# Mutations in a nanobody designed against endoribonuclease YbeY

The nanobody covers a face of the bacterial endoribonuclease YbeY made up of several β-strands, an adjoining helix and a proline-containing loop. Hydrophobic and aromatic side chains cluster where the helix meets the strands, with charged residues nearby. All structures and effects on binding described here come from a prediction model, and none is measured in the laboratory.

Target sequence: MEKNKIHINCQIKNFDKTLVEMMKIAVKTTLARFNEKEHYSLSILICDDDKIKTLNATYRGISSPTDVLSFPTYERLPGTDELYLGDIAISFPTTIRQARENQHPVSQELSLLCIHGVLHLLGYDHETQEEESKMWALQNEILTALGMSTHVSGGLRA

Starting nanobody: EVQLVESGGGLVQPGGSLRLSCAASDYIFDILYMGWYRQAPGKGREFVAAIFSDGDIKYADSVKGRFTISRDNSKNTVYLQMNSLRAEDTAVYYCAAKDLFRRGYYYWGQGTQVTVSS

Predicted starting complex, target first:
Amino acid sequence: MEKNKIHINCQIKNFDKTLVEMMKIAVKTTLARFNEKEHYSLSILICDDDKIKTLNATYRGISSPTDVLSFPTYERLPGTDELYLGDIAISFPTTIRQARENQHPVSQELSLLCIHGVLHLLGYDHETQEEESKMWALQNEILTALGMSTHVSGGLRA
Amino acid sequence: EVQLVESGGGLVQPGGSLRLSCAASDYIFDILYMGWYRQAPGKGREFVAAIFSDGDIKYADSVKGRFTISRDNSKNTVYLQMNSLRAEDTAVYYCAAKDLFRRGYYYWGQGTQVTVSS
């Protein structure tokens, strides 16, 4: 916790604080797989579909909601030793819908989106099939470390 | 367009106090932090203090224990209480707001002069 700083801002009324703690754990577990000597920081905005649609339109040119957006920065925060990785935006309504569709808890879906967002900030991508496979494998490893089910994203069946 | 307006600068004796204010002229949405930078004659602009949207606060080592940053969340206004002022605190103080989601983008104020002199 002291090594990595996670700024969580929530625009959802009555947001469950236990979910905030789960998000922090998911992010820290993800960051622990990387440079142990670096002090990372990042921000996560938890918002509604209208907010994330606005961000998606403004910065991606896509006028629709999405589940998660990542905005890499990679700059030293002023007055600190912290490497600021960037910003993540997550739609909570979309998280709820996806958790229902995937038949797992909202906490698990939210953790997956946090992991996914952090990996993007760290330079992982899924533009090619090889990149996608590496990213999903790492996400599943991290979910397993969190004690969570490792359902295959994208609708693959067991 | 958002404009940041500083006030509260002036001339003060060593050991004295000043309180700076920075108000947004319009509503600011997605801000990572608001804070203060300063630029002394012949030097580059340096970080002084910042308060993040989640309430976390950072200070430069040179001002810790003497300066206190605070924020009125309802008005997007930040304050810098400067105590035990020294000659080396003489500078133009700039309010800044770091944009969330835009890499390297800052909103800057016009600056307010703080002069610490006998």

Numbering runs sequentially along each chain and follows no antibody scheme. In the starting design, CDR1 reaches target Lys51 and Tyr84, CDR2 lies along the strand carrying target His7, CDR3 covers the hydrophobic cluster, and the framework rests on target Pro78. Each variant is compared with the baseline, the best design up to that point.

## K98R

Binder Lys98 in CDR3 only grazes target Glu75. With arginine in its place, predicted affinity increases, and the variant becomes the baseline. Arg98 forms a salt bridge with Glu75, although binder Arg103 no longer rests on target Thr73. The longer reach and broad guanidinium group probably engage the carboxylate more readily.

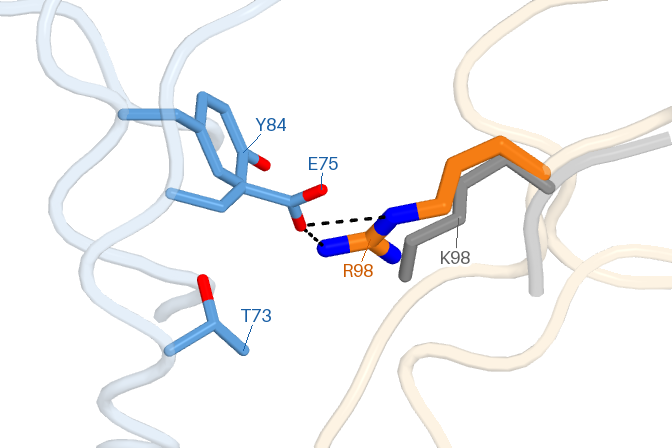
K98R near target Thr73, Glu75 and Tyr84, with the old side chain gray, the new one orange and target residues blue. In every panel, a dashed line is a polar contact in that particular model; only those that persist from model to model count as bonds in the text.

## F52Y + K58N

In CDR2, Phe52 lies against target His7 and Leu77, and Lys58 against target Thr80. The modelled interface improves, and both mutations are carried forward. Tyr52 and Asn58 keep the same partners, so the contacts do not explain the gain or assign it to either mutation.

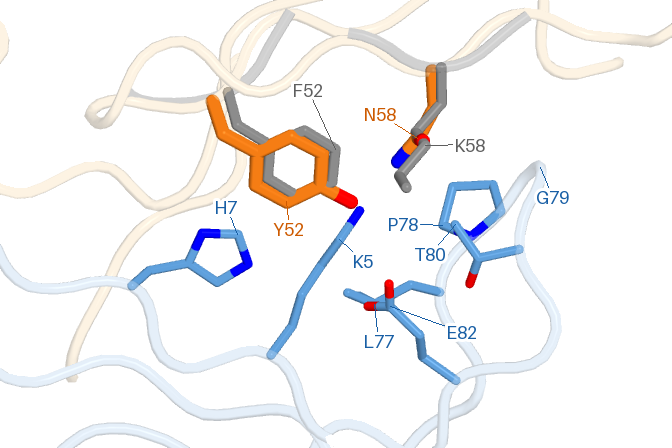
F52Y + K58N with target Lys5, His7, Leu77, Thr80 and Glu82.

## F101I + Y106V

CDR3 residue Phe101 nestles among target Leu45, Leu55, Tyr59, Phe71, Asp87 and Ala89 and makes a backbone hydrogen bond to Asp87, while binder Tyr106 brushes target Glu75. Predicted affinity falls sharply, and the baseline stands. Ile101 retains only Tyr59, and Val106 has no stable contact. The smaller, branched isoleucine probably cannot fill the space the ring occupies.

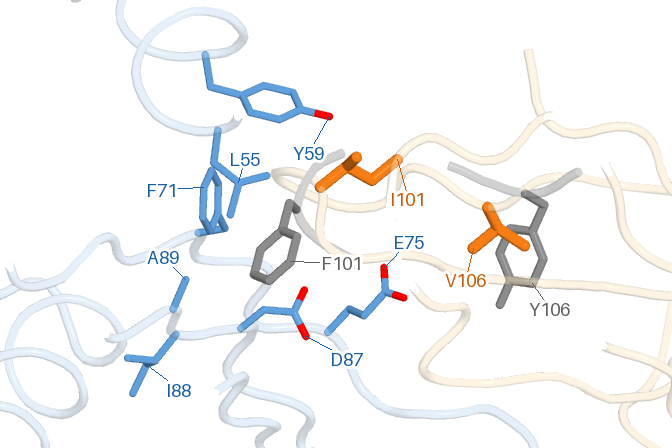
F101I + Y106V with target Leu55, Tyr59, Phe71, Glu75 and Asp87.

## D56A + R102H

Asp56 in CDR2 forms a salt bridge with target Lys5 and contacts His7, and Arg102 in CDR3 leans on target Tyr59. Predicted affinity decreases, so neither mutation is kept. His102 holds on to Tyr59 and adds a hydrogen bond, but Ala56 hardly reaches His7. Losing the charge pair with Lys5 is a plausible cause.

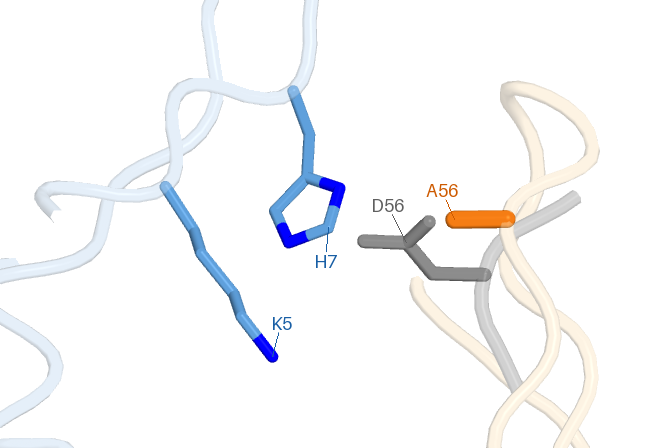
D56A beside target Lys5 and His7.

## Y33F + R103G

Tyr33 in CDR1 sits against target Pro78, whereas Arg103 in CDR3 has only marginal contact with target Thr73. Predicted affinity rises, making this the new baseline. Phe33 lightly touches target Leu77, and Gly103 remains marginal. Elsewhere, binder Arg98 gains a salt bridge to target Asp87, and binder Phe101 reaches target Ile88. Glycine may let CDR3 settle differently, though neither mutation is tested alone.

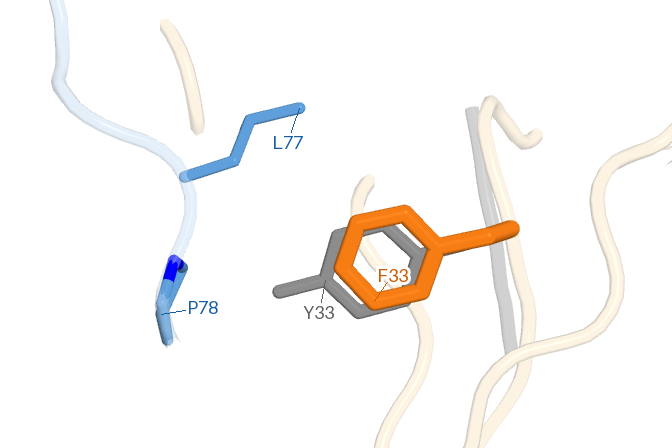
Y33F beside target Leu77 and Pro78.

## Y52E + D54L

Binder Tyr52 contacts target His7 and Leu77, and its CDR2 neighbor Asp54 hydrogen-bonds to His7. The modelled interface deteriorates severely, and the variant is dropped. Glu52 pairs with target Lys5 but sits near the like charge of target Glu82, while Leu54 touches His7 without a hydrogen bond. Repulsion, the missing ring and the lost bond may all contribute.

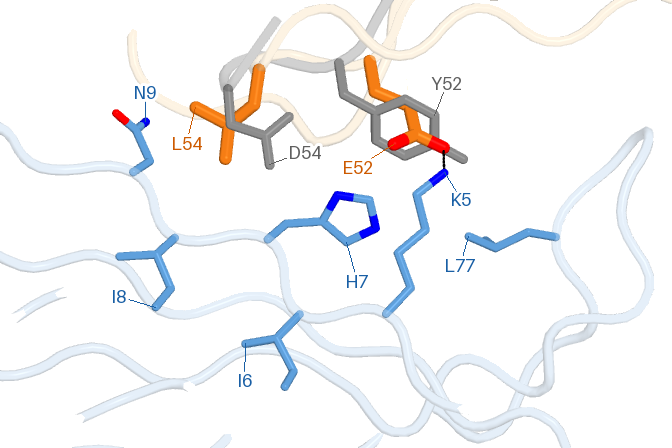
Y52E + D54L with target Lys5, His7, Asn9 and Leu77.

## S53Q + G104Y

Ser53 in CDR2 skims target Asn9, and Gly104 in CDR3 skims target Thr73 and Glu75. Predicted affinity falls, leaving the baseline unchanged. Both larger side chains make fuller contact with those partners, and Tyr104 hydrogen-bonds to the Thr73 backbone. However, binder Arg98 loses target Asp87 and binder Phe101 loses target Ile88, suggesting that added bulk disturbs CDR3.

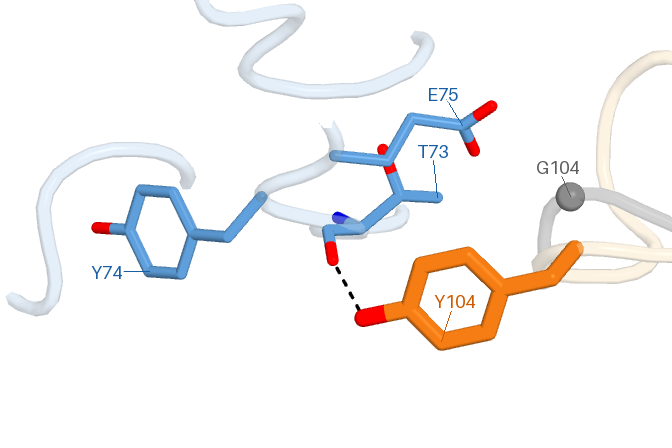
G104Y beside target Thr73, Tyr74 and Glu75.

## D30Q + D54K

Asp30 in CDR1 forms a salt bridge with target Lys51, and binder Asp54 hydrogen-bonds to target His7. A large decrease in predicted affinity follows, and the pair is discarded. Gln30 and Lys54 make only glancing contacts. The likely cost is the loss of both polar anchors with nothing to replace them.

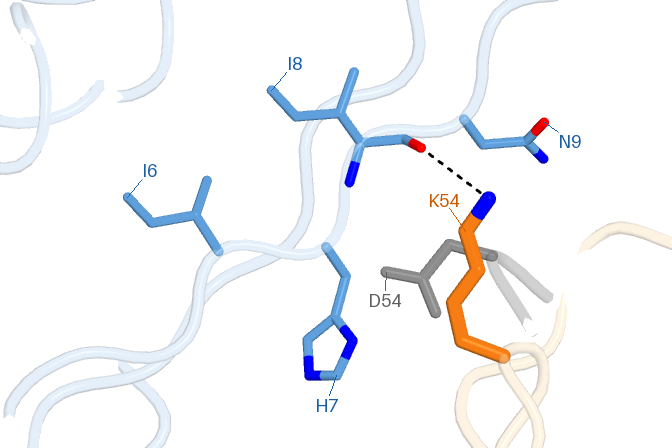
D54K along target Ile6, His7, Ile8 and Asn9.

## N58K + R102E

Binder Asn58 lies loosely by target Gly79 and Thr80, and binder Arg102 rests on target Tyr59. The modelled interface deteriorates, so the baseline is retained. Glu102 still contacts Tyr59, while the restored Lys58 meets Thr80 but comes close to target Lys5. Repulsion between the lysines may matter, as may the charge reversal at position 102.

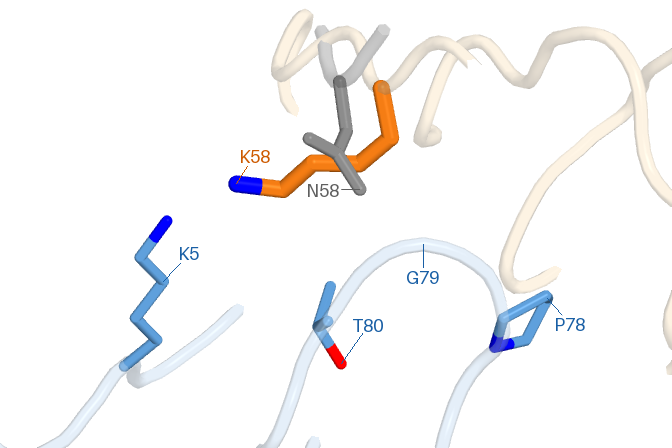
N58K with target Lys5, Pro78, Gly79 and Thr80.

## D56T + L100H

Binder Asp56 contacts target His7, and Leu100 in CDR3 lies against target Asp87. Predicted affinity decreases, and the mutations are not adopted. Thr56 makes only faint contacts. His100 hydrogen-bonds to Asp87, but binder Phe101 loses its backbone bond to that residue and its contacts with target Ile88 and Ala89. The new bond may come at the expense of seating Phe101.

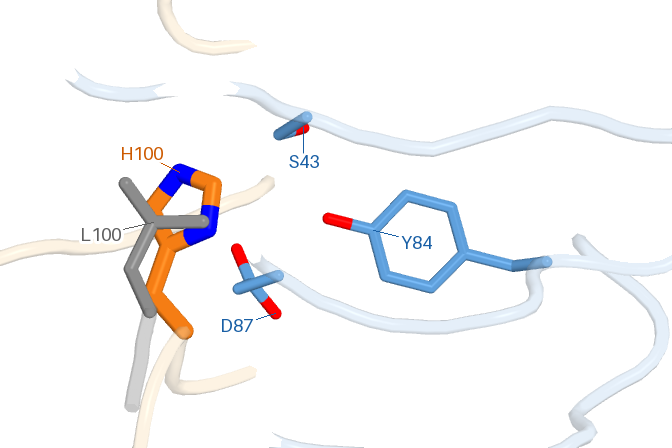
L100H near target Ser43, Tyr84 and Asp87.

## D30E + L32P

In CDR1, Asp30 pairs with target Lys51, and Leu32 touches target His7 and Tyr84. Predicted affinity falls steeply, and the baseline holds. Glu30 preserves the salt bridge, but Pro32 loses both of leucine's partners. The nanobody shifts, separating framework Phe47 from target Pro78 and Gly79, and binder Arg98 from target Glu75. Proline's constrained backbone plausibly distorts CDR1.

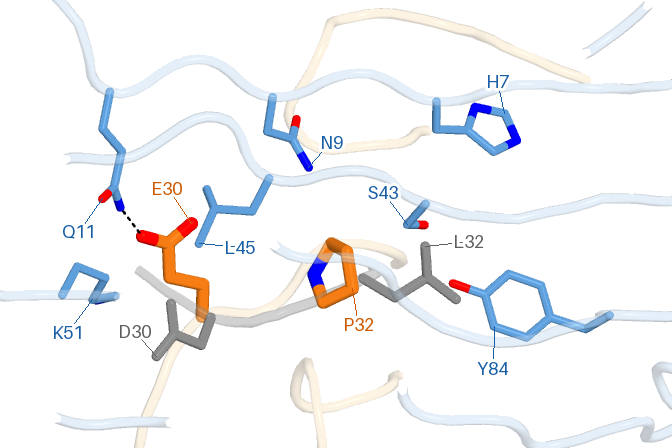
D30E + L32P with target His7, Asn9, Ser43, Lys51 and Tyr84.

## Y52N + R98K

Binder Tyr52 spans target His7 and Leu77, while binder Arg98 hydrogen-bonds to target Thr73 and forms salt bridges with Glu75 and Asp87. The modelled interface deteriorates markedly, and the variant is set aside. Asn52 hydrogen-bonds to target His7 and the Ile8 backbone. Lys98 keeps Asp87 and meets target Tyr84 but loses Thr73 and Glu75. The pose moves and binder Phe47 leaves the target loop, suggesting that the ring, the guanidinium group or both help orient the nanobody.

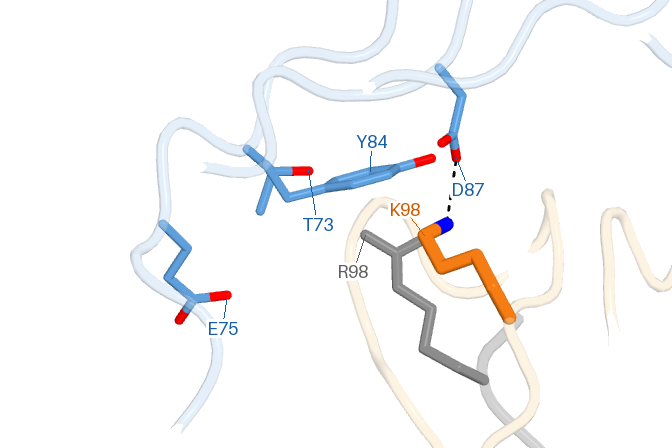
R98K among target Thr73, Glu75, Tyr84 and Asp87.

## S53L + R98T

Binder Ser53 scarcely meets target Asn9, whereas binder Arg98 engages target Thr73, Glu75 and Asp87. Predicted affinity decreases greatly, and neither change is kept. Leu53 settles against Asn9, but Thr98 has no lasting contact, and binder Asp30 loses its salt bridge to target Lys51. A short, neutral threonine probably cannot replace arginine between the acidic residues.

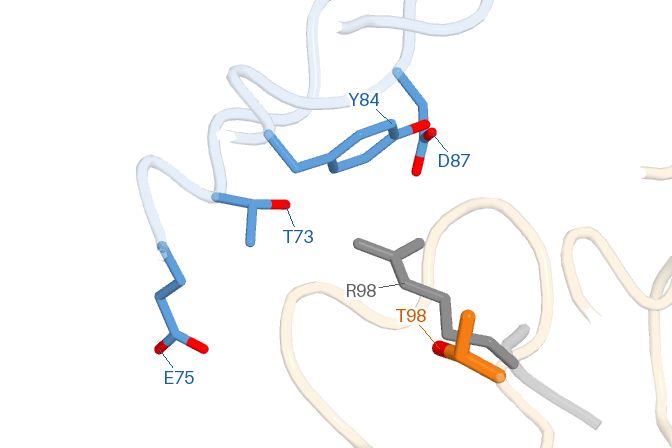
R98T among target Thr73, Glu75, Tyr84 and Asp87.

## Y52N + D54N

Binder Tyr52 and Asp54 both press against target His7, with Tyr52 also reaching target Leu77. Predicted affinity falls, and the baseline remains. Asn54 preserves the hydrogen bond to His7, but neither asparagine fits closely against it. Hydrogen bonding alone appears insufficient here.

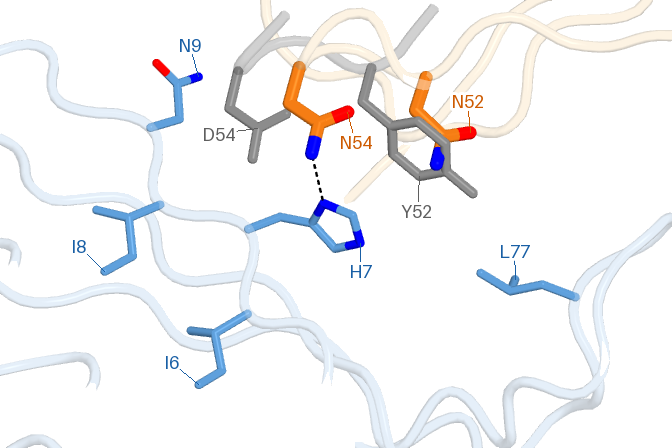
Y52N + D54N with target His7, Asn9 and Leu77.

## D99L + Y105K

Neither Asp99 nor Tyr105 in CDR3 has a persistent contact with the target. Predicted affinity rises, and both mutations enter the baseline. Leu99 and Lys105 also lack such contacts. Binder Arg102 gains a hydrogen bond to target Tyr59, while binder Arg98 and Phe101 lose target Asp87 and Ile88, respectively. These contacts offer no clear explanation, though an effect on loop shape or net charge is possible.

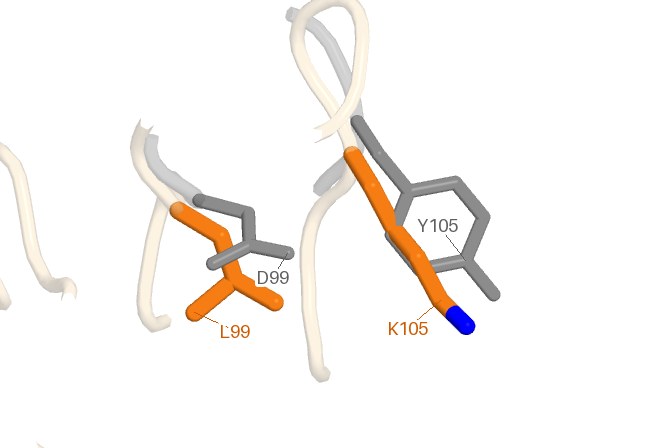
D99L + Y105K, with no target residue close enough to be drawn.

## L32H

Leu32 in CDR1 rests against target Tyr84. With histidine there, the modelled interface deteriorates, so leucine stays. His32 still contacts Tyr84, and binder Ser53 gains a hydrogen bond to target Asn9. The contacts do not account for the decline, but the site may prefer a nonpolar side chain.

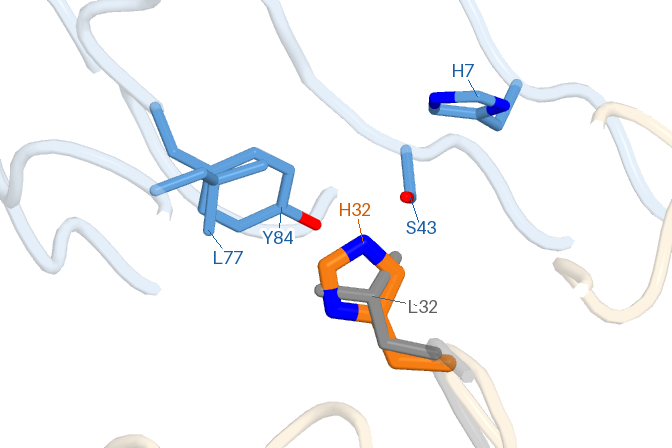
L32H near target His7, Ser43, Leu77 and Tyr84.

## K98R + F52Y + K58N + Y33F + R103G + D99L + Y105K

The best design overall combines these mutations. Its predicted affinity is far higher than that of the starting nanobody, and its interface is modelled with confidence.

Final nanobody: EVQLVESGGGLVQPGGSLRLSCAASDYIFDILFMGWYRQAPGKGREFVAAIYSDGDINYADSVKGRFTISRDNSKNTVYLQMNSLRAEDTAVYYCAARLLFRGGKYYWGQGTQVTVSS

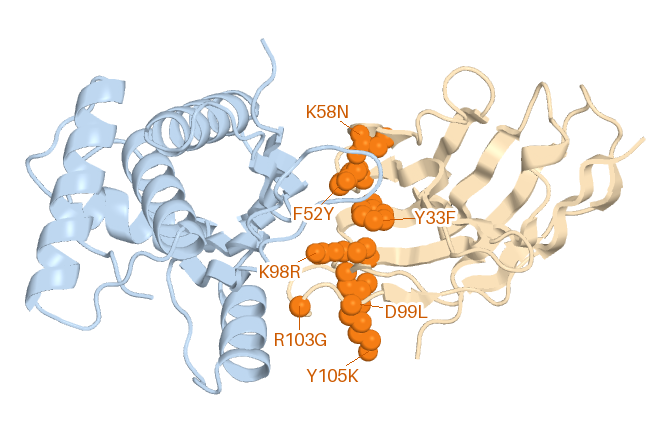
The final complex, with the target pale blue, the binder pale orange and side chains that differ from the start as orange spheres.

## What the predictions favor against YbeY

In CDR3, the predictions favor phenylalanine at binder position 101, filling the cluster around target Leu45, Leu55, Tyr59 and Phe71. They also favor arginine at 98 to pair with target Glu75, the only gain traced to a single mutation. Binder Leu100 and Arg102 flank the ring, against target Asp87 and Tyr59.

In CDR2, the preferred arrangement is an aromatic ring at 52 over target His7 and Leu77, with aspartates at 54 and 56 for target His7 and Lys5. CDR1 does best with an acidic residue at 30 facing target Lys51 and leucine at 32 on target Tyr84. The binder's aromatic Phe33, Tyr37 and Phe47 cover target Pro78.

The predictions disfavor proline or histidine at binder position 32, like charges near target Lys5 or Glu82, and added bulk at binder positions 53 and 104, although most of this evidence comes from paired mutations. Above all, they favor preserving the existing aromatic contacts and salt bridges over trading them for new hydrogen bonds.